Interviewer: The target is a DUF6950 domain-containing protein from Hyphomicrobiales: MRETDALDDYLSEERNHPFEWSSRRNGDCQLFLAGWVERIGWPGAGLPWRNRYSNENEARILLGERGGAVSAWCDLLGPPRMGSAARRGDVGQMAVDGWHLGMICTGTMWVIRAGEGGIRFVRPRTEIIVWDVGFS

The starting nanobody, numbered sequentially, is: EVQLVESGGGQVETGGSLRLSCQASGSVSSIKAYAWFRQRPGKEREFVATINLYHGVKTYGSSVKGRFTISRDNAKSTVYLQMNSLKPEDTAVYYCYAEWGDDESWGQGTQVTVSS

In silico complex, binder last:
Amino acid sequence: MRETDALDDYLSEERNHPFEWSSRRNGDCQLFLAGWVERIGWPGAGLPWRNRYSNENEARILLGERGGAVSAWCDLLGPPRMGSAARRGDVGQMAVDGWHLGMICTGTMWVIRAGEGGIRFVRPRTEIIVWDVGFS
Amino acid sequence: EVQLVESGGGQVETGGSLRLSCQASGSVSSIKAYAWFRQRPGKEREFVATINLYHGVKTYGSSVKGRFTISRDNAKSTVYLQMNSLKPEDTAVYYCYAEWGDDESWGQGTQVTVSS
């Protein structure tokens, strides 16, 4: 069993948080990623989005102004990596039904903010756009 | 605790330029990021720009990208907002913001007025 790392600590904290649009507590799927990268060396990642929207429609409008979730993450982290390079701590975006689902690589699986609150581990069947965040 | 003091606000004609400054004092070594927000008349406070002190990455609001530039001077614990090609809709109170430790600080704001 490997030692606990910063991602384990972050996920333990987030496990019991409710889903909440645009919260300071990283309550939606994009702010879940913002909270993670802030912890590991990207302070201010969530500032453009926090306290800016209260529902899905408003979130889509705000992200649309930035060119969508992929464009917003490129503005922060630069270009994404080639898809085969995902490692523990990397952040990703997967297109789902006209939306992008933000996720964090655990090494073997991916983790998302669950719509009912907390977190959910998944194995995506669709290509994920991935950014290296310098964690591993 | 971190204190922030803005300066550089004023009146300018459309198309003009201004540079805002924000000097930080107190626990400045704990600052992780600086940002600028603004509140336009009758609107809620909105994000303008931020600079990450760990990686130097700058992010801008869509309405100011290409016209405004955030920068900093580490030796002076000062963050700047260079505002070019100003428009009447840029008229607002501009607030300096800093994220430090697990806390945040706001300046008192400085008025920018862009005349037609």

Designer: All structures and mutation effects here are inferred from computer predictions, not measured.

Interviewer: What comes of changing the binder's tyrosine 54 to glutamine in CDR2 and tyrosine 97 to tryptophan in CDR3?

Designer: The pair ranks lower than the start. Neither design docks convincingly, so contacts cannot explain why.

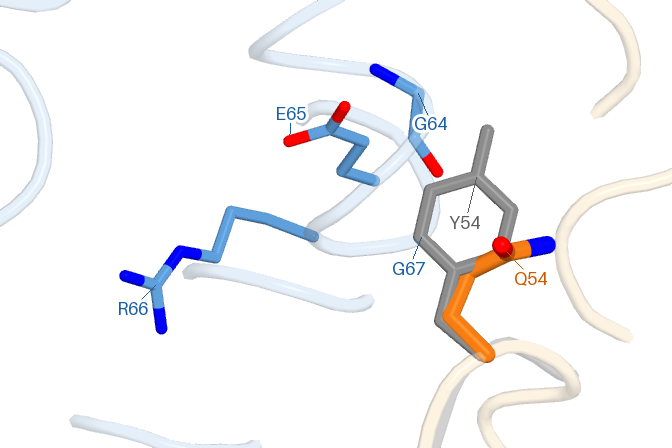
Tyrosine 54 to glutamine near target Glu65 and Arg66, with the old binder overlaid on the new pose: old side chain gray, new orange, target blue. These views use one predicted model apiece and draw its polar contacts as dashes; the text counts only contacts that most of the models share.

Interviewer: And asparagine 52 to tyrosine with tyrosine 54 to methionine, both in CDR2?

Designer: Computed binding goes down. There is still no reliable placement to interpret, and the start remains the running best.

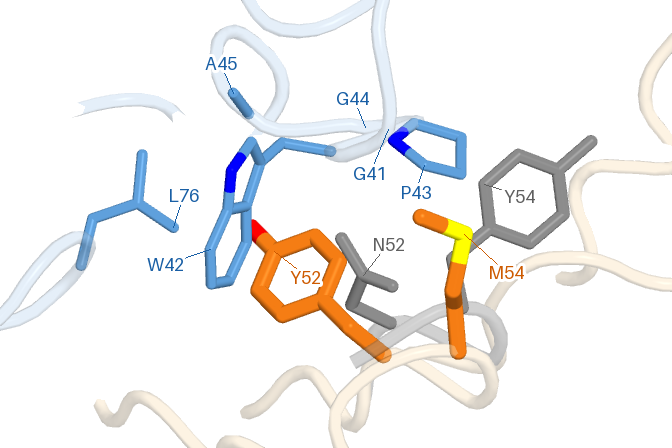
Asparagine 52 to tyrosine and tyrosine 54 to methionine, with target Trp42, Pro43 and Leu76.

Interviewer: What about histidine 55 to arginine in CDR2, plus glutamate 99 to isoleucine in CDR3?

Designer: That comes out ahead in the prediction and becomes the running best. A defined pose emerges: Arg55 hydrogen-bonds to the target's Gly41 backbone and rests against its Trp42, while Ile99 grazes target Pro43, Gly44 and Leu47. Arginine's reach and isoleucine's nonpolar surface could both suit this patch.

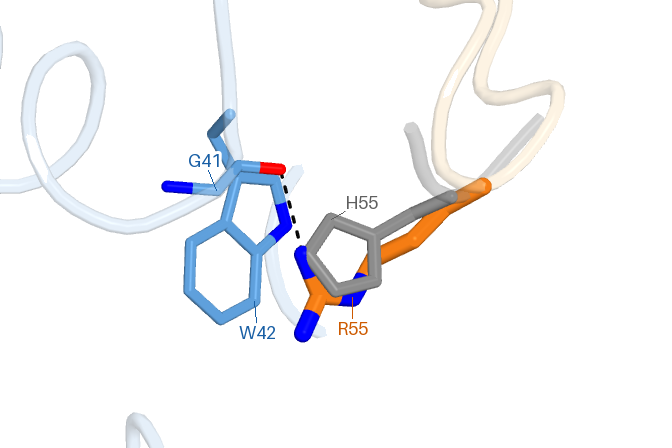
Histidine 55 to arginine, with target Gly41 and Trp42.

Interviewer: Suppose lysine 58 goes to proline in CDR2, and isoleucine 99 to glutamate?

Designer: This step ranks far lower, and the pose becomes uncertain. Binder Lys58 had no consistent contact, but proline may distort its backbone, while Glu99 returns a charge to a nonpolar neighborhood.

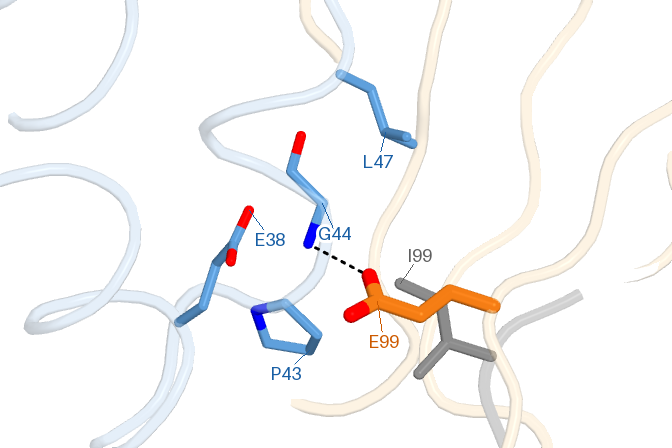
Isoleucine 99 to glutamate, with target Pro43, Gly44 and Leu47.

Interviewer: How do asparagine 52 to methionine and threonine 59 to valine fare in CDR2?

Designer: They are predicted to boost binding greatly, and both are kept. Asn52 hydrogen-bonded to the target's Gly41 backbone and touched its Pro43; Met52 gives up that bond but lies against target Trp42, Pro43 and Leu76. Thr59 leaned on target Pro48, whereas Val59 only brushes it, Arg66 and Leu76. Binder Tyr54 loses Pro43, but broader nonpolar contact may outweigh these losses.

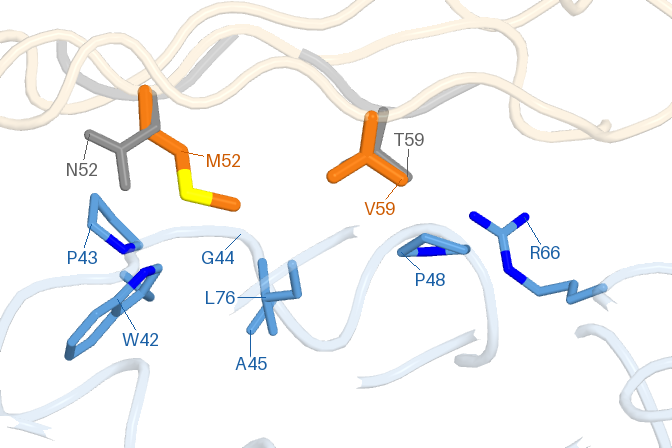
Asparagine 52 to methionine and threonine 59 to valine, with target Trp42, Pro43, Pro48 and Leu76.

Interviewer: What about alanine 35 to isoleucine in CDR1, with tyrosine 97 to phenylalanine?

Designer: Computed binding drops sharply, and no dependable pose remains. Ala35 skimmed the target's Leu47 and Tyr97 pressed against it. Isoleucine may crowd that spot, though the lost hydroxyl could also matter.

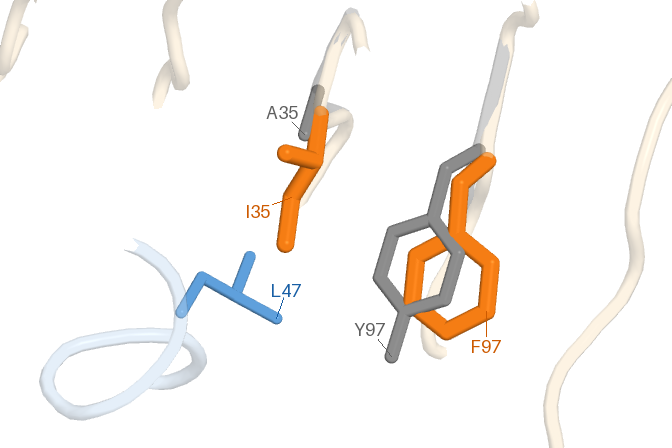
Alanine 35 to isoleucine and tyrosine 97 to phenylalanine, overlaid on the earlier pose beside target Leu47.

Interviewer: And alanine 33 to leucine in CDR1, with arginine 55 to lysine?

Designer: These are predicted to be very harmful, leaving the placement unclear. Ala33 sat against target Pro43, where leucine may not fit. Lysine keeps the charge but lacks the flat guanidinium group that may help Arg55 engage target Gly41 and Trp42.

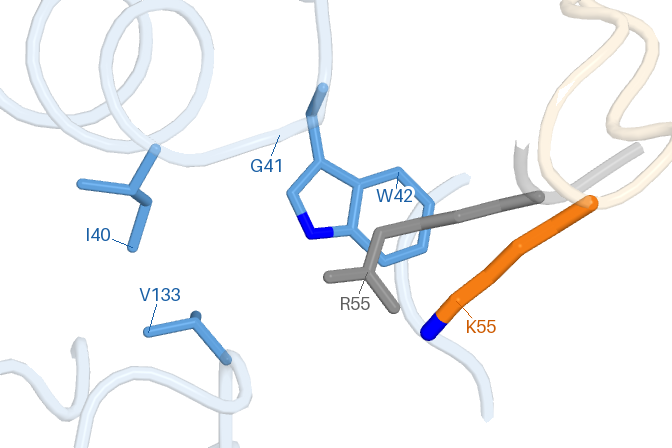
Arginine 55 to lysine, with target Gly41 and Trp42.

Interviewer: What happens with serine 30 to leucine in CDR1 and threonine 50 to leucine in CDR2?

Designer: The design ranks higher and takes over as the running best. Thr50 only grazed target Leu47; Leu50 settles against target Gly44, where the absence of a side chain leaves room. Binder Met52 loses target Leu76. Position 30 makes no lasting contact either way, so Leu50 is the likelier contributor, though it is not tested alone.

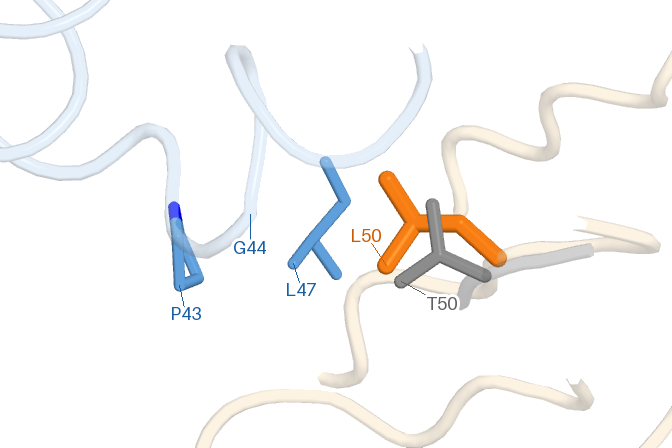
Threonine 50 to leucine, with target Pro43, Gly44 and Leu47.

Interviewer: What if methionine 52 goes to asparagine and valine 59 to threonine?

Designer: Restoring those residues is predicted to diminish binding greatly. Asn52 keeps target Pro43 but loses Trp42. Val59 had come to rest on target Leu76, while Thr59 makes only glancing contact with it and Asp75. This supports the nonpolar pair without separating their contributions.

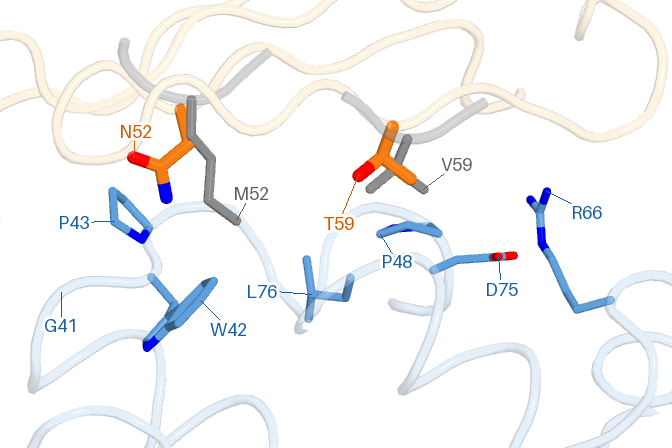
Methionine 52 to asparagine and valine 59 to threonine, with target Trp42, Pro43, Asp75 and Leu76.

Interviewer: How about tyrosine 97 to asparagine and isoleucine 99 to phenylalanine?

Designer: That falls far behind in the prediction, with no convincing pose. Tyr97 covered target Leu47, and Ile99 lay against target Pro43. Asparagine offers much less nonpolar surface, and phenylalanine may be too bulky.

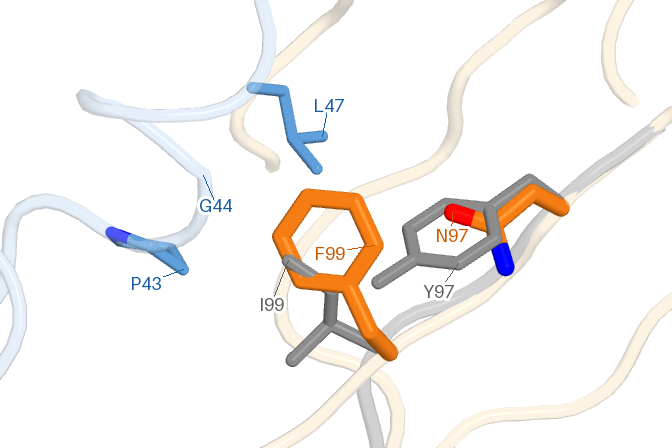
Tyrosine 97 to asparagine and isoleucine 99 to phenylalanine, overlaid on the earlier pose near target Pro43 and Leu47.

Interviewer: And alanine 35 to proline with leucine 50 to aspartate?

Designer: Computed binding plunges, and the docking becomes unreliable. Aspartate could bury a charge where Leu50 met target Gly44. Proline may disrupt the strand holding Ala35 near target Leu47.

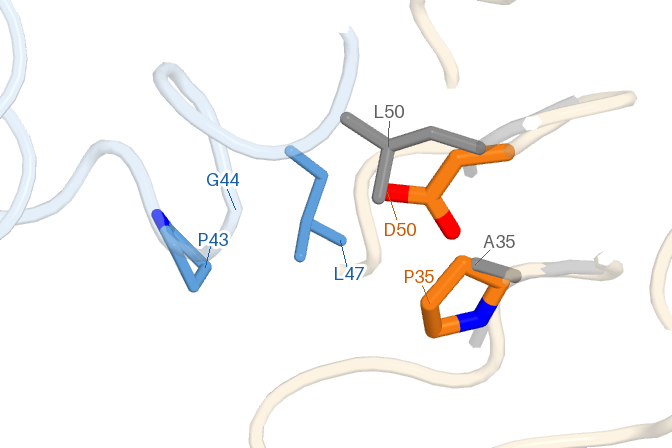
Alanine 35 to proline and leucine 50 to aspartate, overlaid on the earlier pose near target Gly44 and Leu47.

Interviewer: What of lysine 32 to arginine in CDR1, with tyrosine 97 to phenylalanine?

Designer: The pair is predicted to be harmless, ranking about level, and is not carried forward. Arg32 touches target Pro43 as lysine did, and Phe97 preserves the contact with target Leu47. The hydroxyl looks dispensable, which points toward Ile35 as the earlier problem, although the surrounding sequence has since changed.

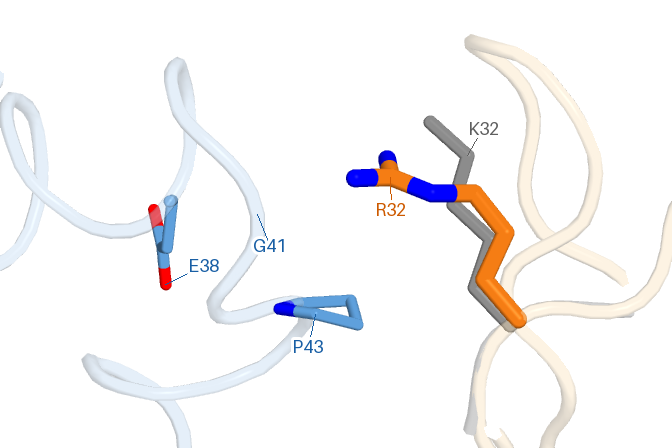
Lysine 32 to arginine, with target Glu38, Gly41 and Pro43.

Interviewer: Take leucine 50 to phenylalanine with arginine 55 to threonine.

Designer: It ranks much lower and lacks a trustworthy pose. A rigid ring may overfill Leu50's space against target Gly44, and threonine is probably too short to reach target Gly41 and Trp42 as Arg55 did.

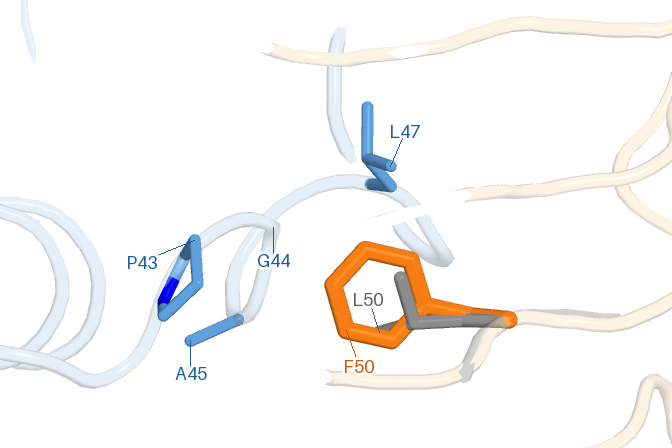
Leucine 50 to phenylalanine, overlaid on the earlier pose near target Gly44 and Leu47.

Interviewer: And leucine 50 to valine with tyrosine 97 to glycine?

Designer: These come out behind in the prediction, though the complex holds together. Val50 contacts target Leu47 instead of Gly44, and Gly97 loses the ring that covered Leu47. Binder Met52 regains target Leu76, apparently without making up the difference.

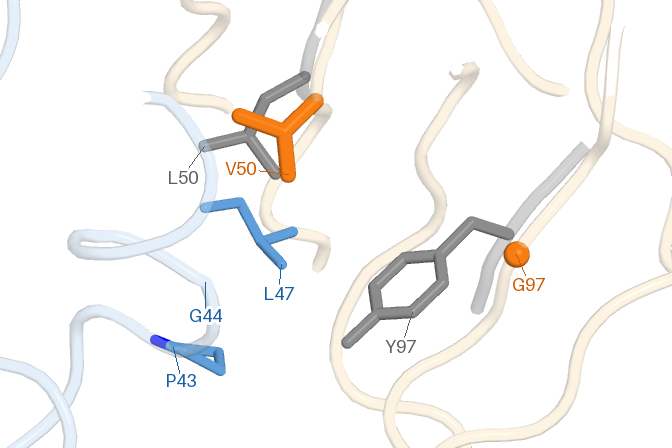
Leucine 50 to valine and tyrosine 97 to glycine, with target Gly44 and Leu47.

Interviewer: What about alanine 33 to lysine with arginine 55 to lysine?

Designer: Predicted binding falls steeply, and the pose is no longer clear. Lys33 may crowd target Pro43, and Arg55's hold on target Gly41 and Trp42 is again at stake. Both steps altering position 33 also carry Lys55, so the blame cannot be divided.

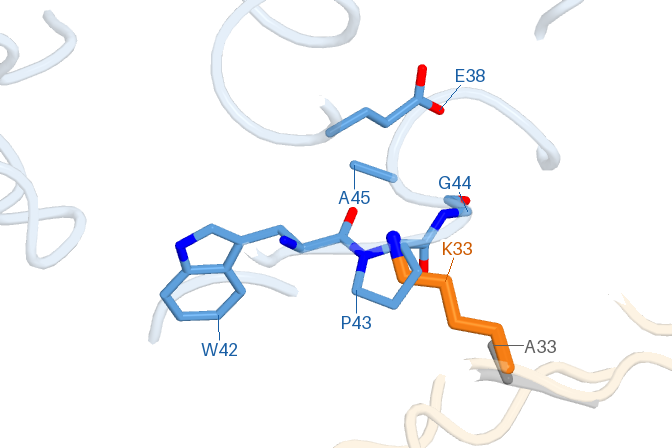
Alanine 33 to lysine, overlaid on the earlier pose near target Trp42 and Pro43.

Interviewer: And leucine 50 to isoleucine with methionine 52 to isoleucine?

Designer: That ranks lower. Ile50 still meets target Gly44, and Ile52 still meets target Trp42 and Pro43, but binder Ala33 loses Pro43. Branching close to the backbone may subtly shift the fit.

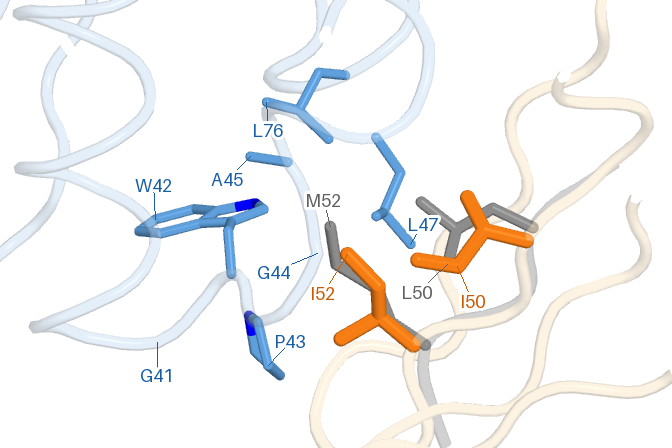
Leucine 50 to isoleucine and methionine 52 to isoleucine, with target Trp42, Pro43 and Gly44.

Interviewer: Which design is best overall?

Designer: The one carrying Leu30, Leu50, Met52, Arg55, Val59 and Ile99. It ranks far above the start, with moderate confidence in its predicted interface: EVQLVESGGGQVETGGSLRLSCQASGSVSLIKAYAWFRQRPGKEREFVALIMLYRGVKVYGSSVKGRFTISRDNAKSTVYLQMNSLKPEDTAVYYCYAIWGDDESWGQGTQVTVSS

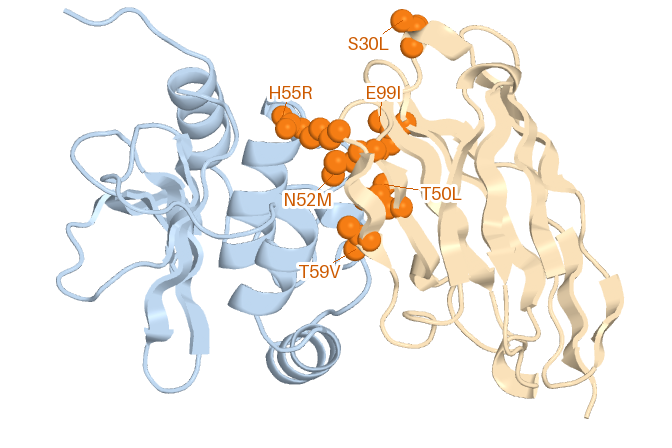
The final complex, with the target pale blue, the binder pale orange and side chains that differ from the start as orange spheres.

Interviewer: What does this target want from a binder?

Designer: The predictions favor close, mostly nonpolar packing along the target's stretch from Gly41 to Pro48. On the binder, that means arginine at 55 for the Gly41 backbone and Trp42, flexible methionine at 52 for Trp42 and Pro43, and leucine at 50 for Gly44. Binder Ala33, Ile99 and lysine or arginine at 32 meet target Pro43. Tyrosine or phenylalanine at 97 covers target Leu47, and binder Val59 meets target Leu76.

The binder's framework contributes too, though those positions are never varied. Its Phe37 and Phe47 contact target Leu47, its Tyr60 backbone and Ser62 hydrogen-bond to target Arg66 and Glu65 respectively, and its Lys65 forms a salt bridge with target Asp75.

Since every mutation comes paired, individual preferences remain inferences. The predictions argue against replacing Arg55, enlarging Ala33 or Ala35, introducing proline at 35 or 58, putting acidic or aromatic residues at 50 or 99, placing isoleucine at both 50 and 52, and removing the ring at 97.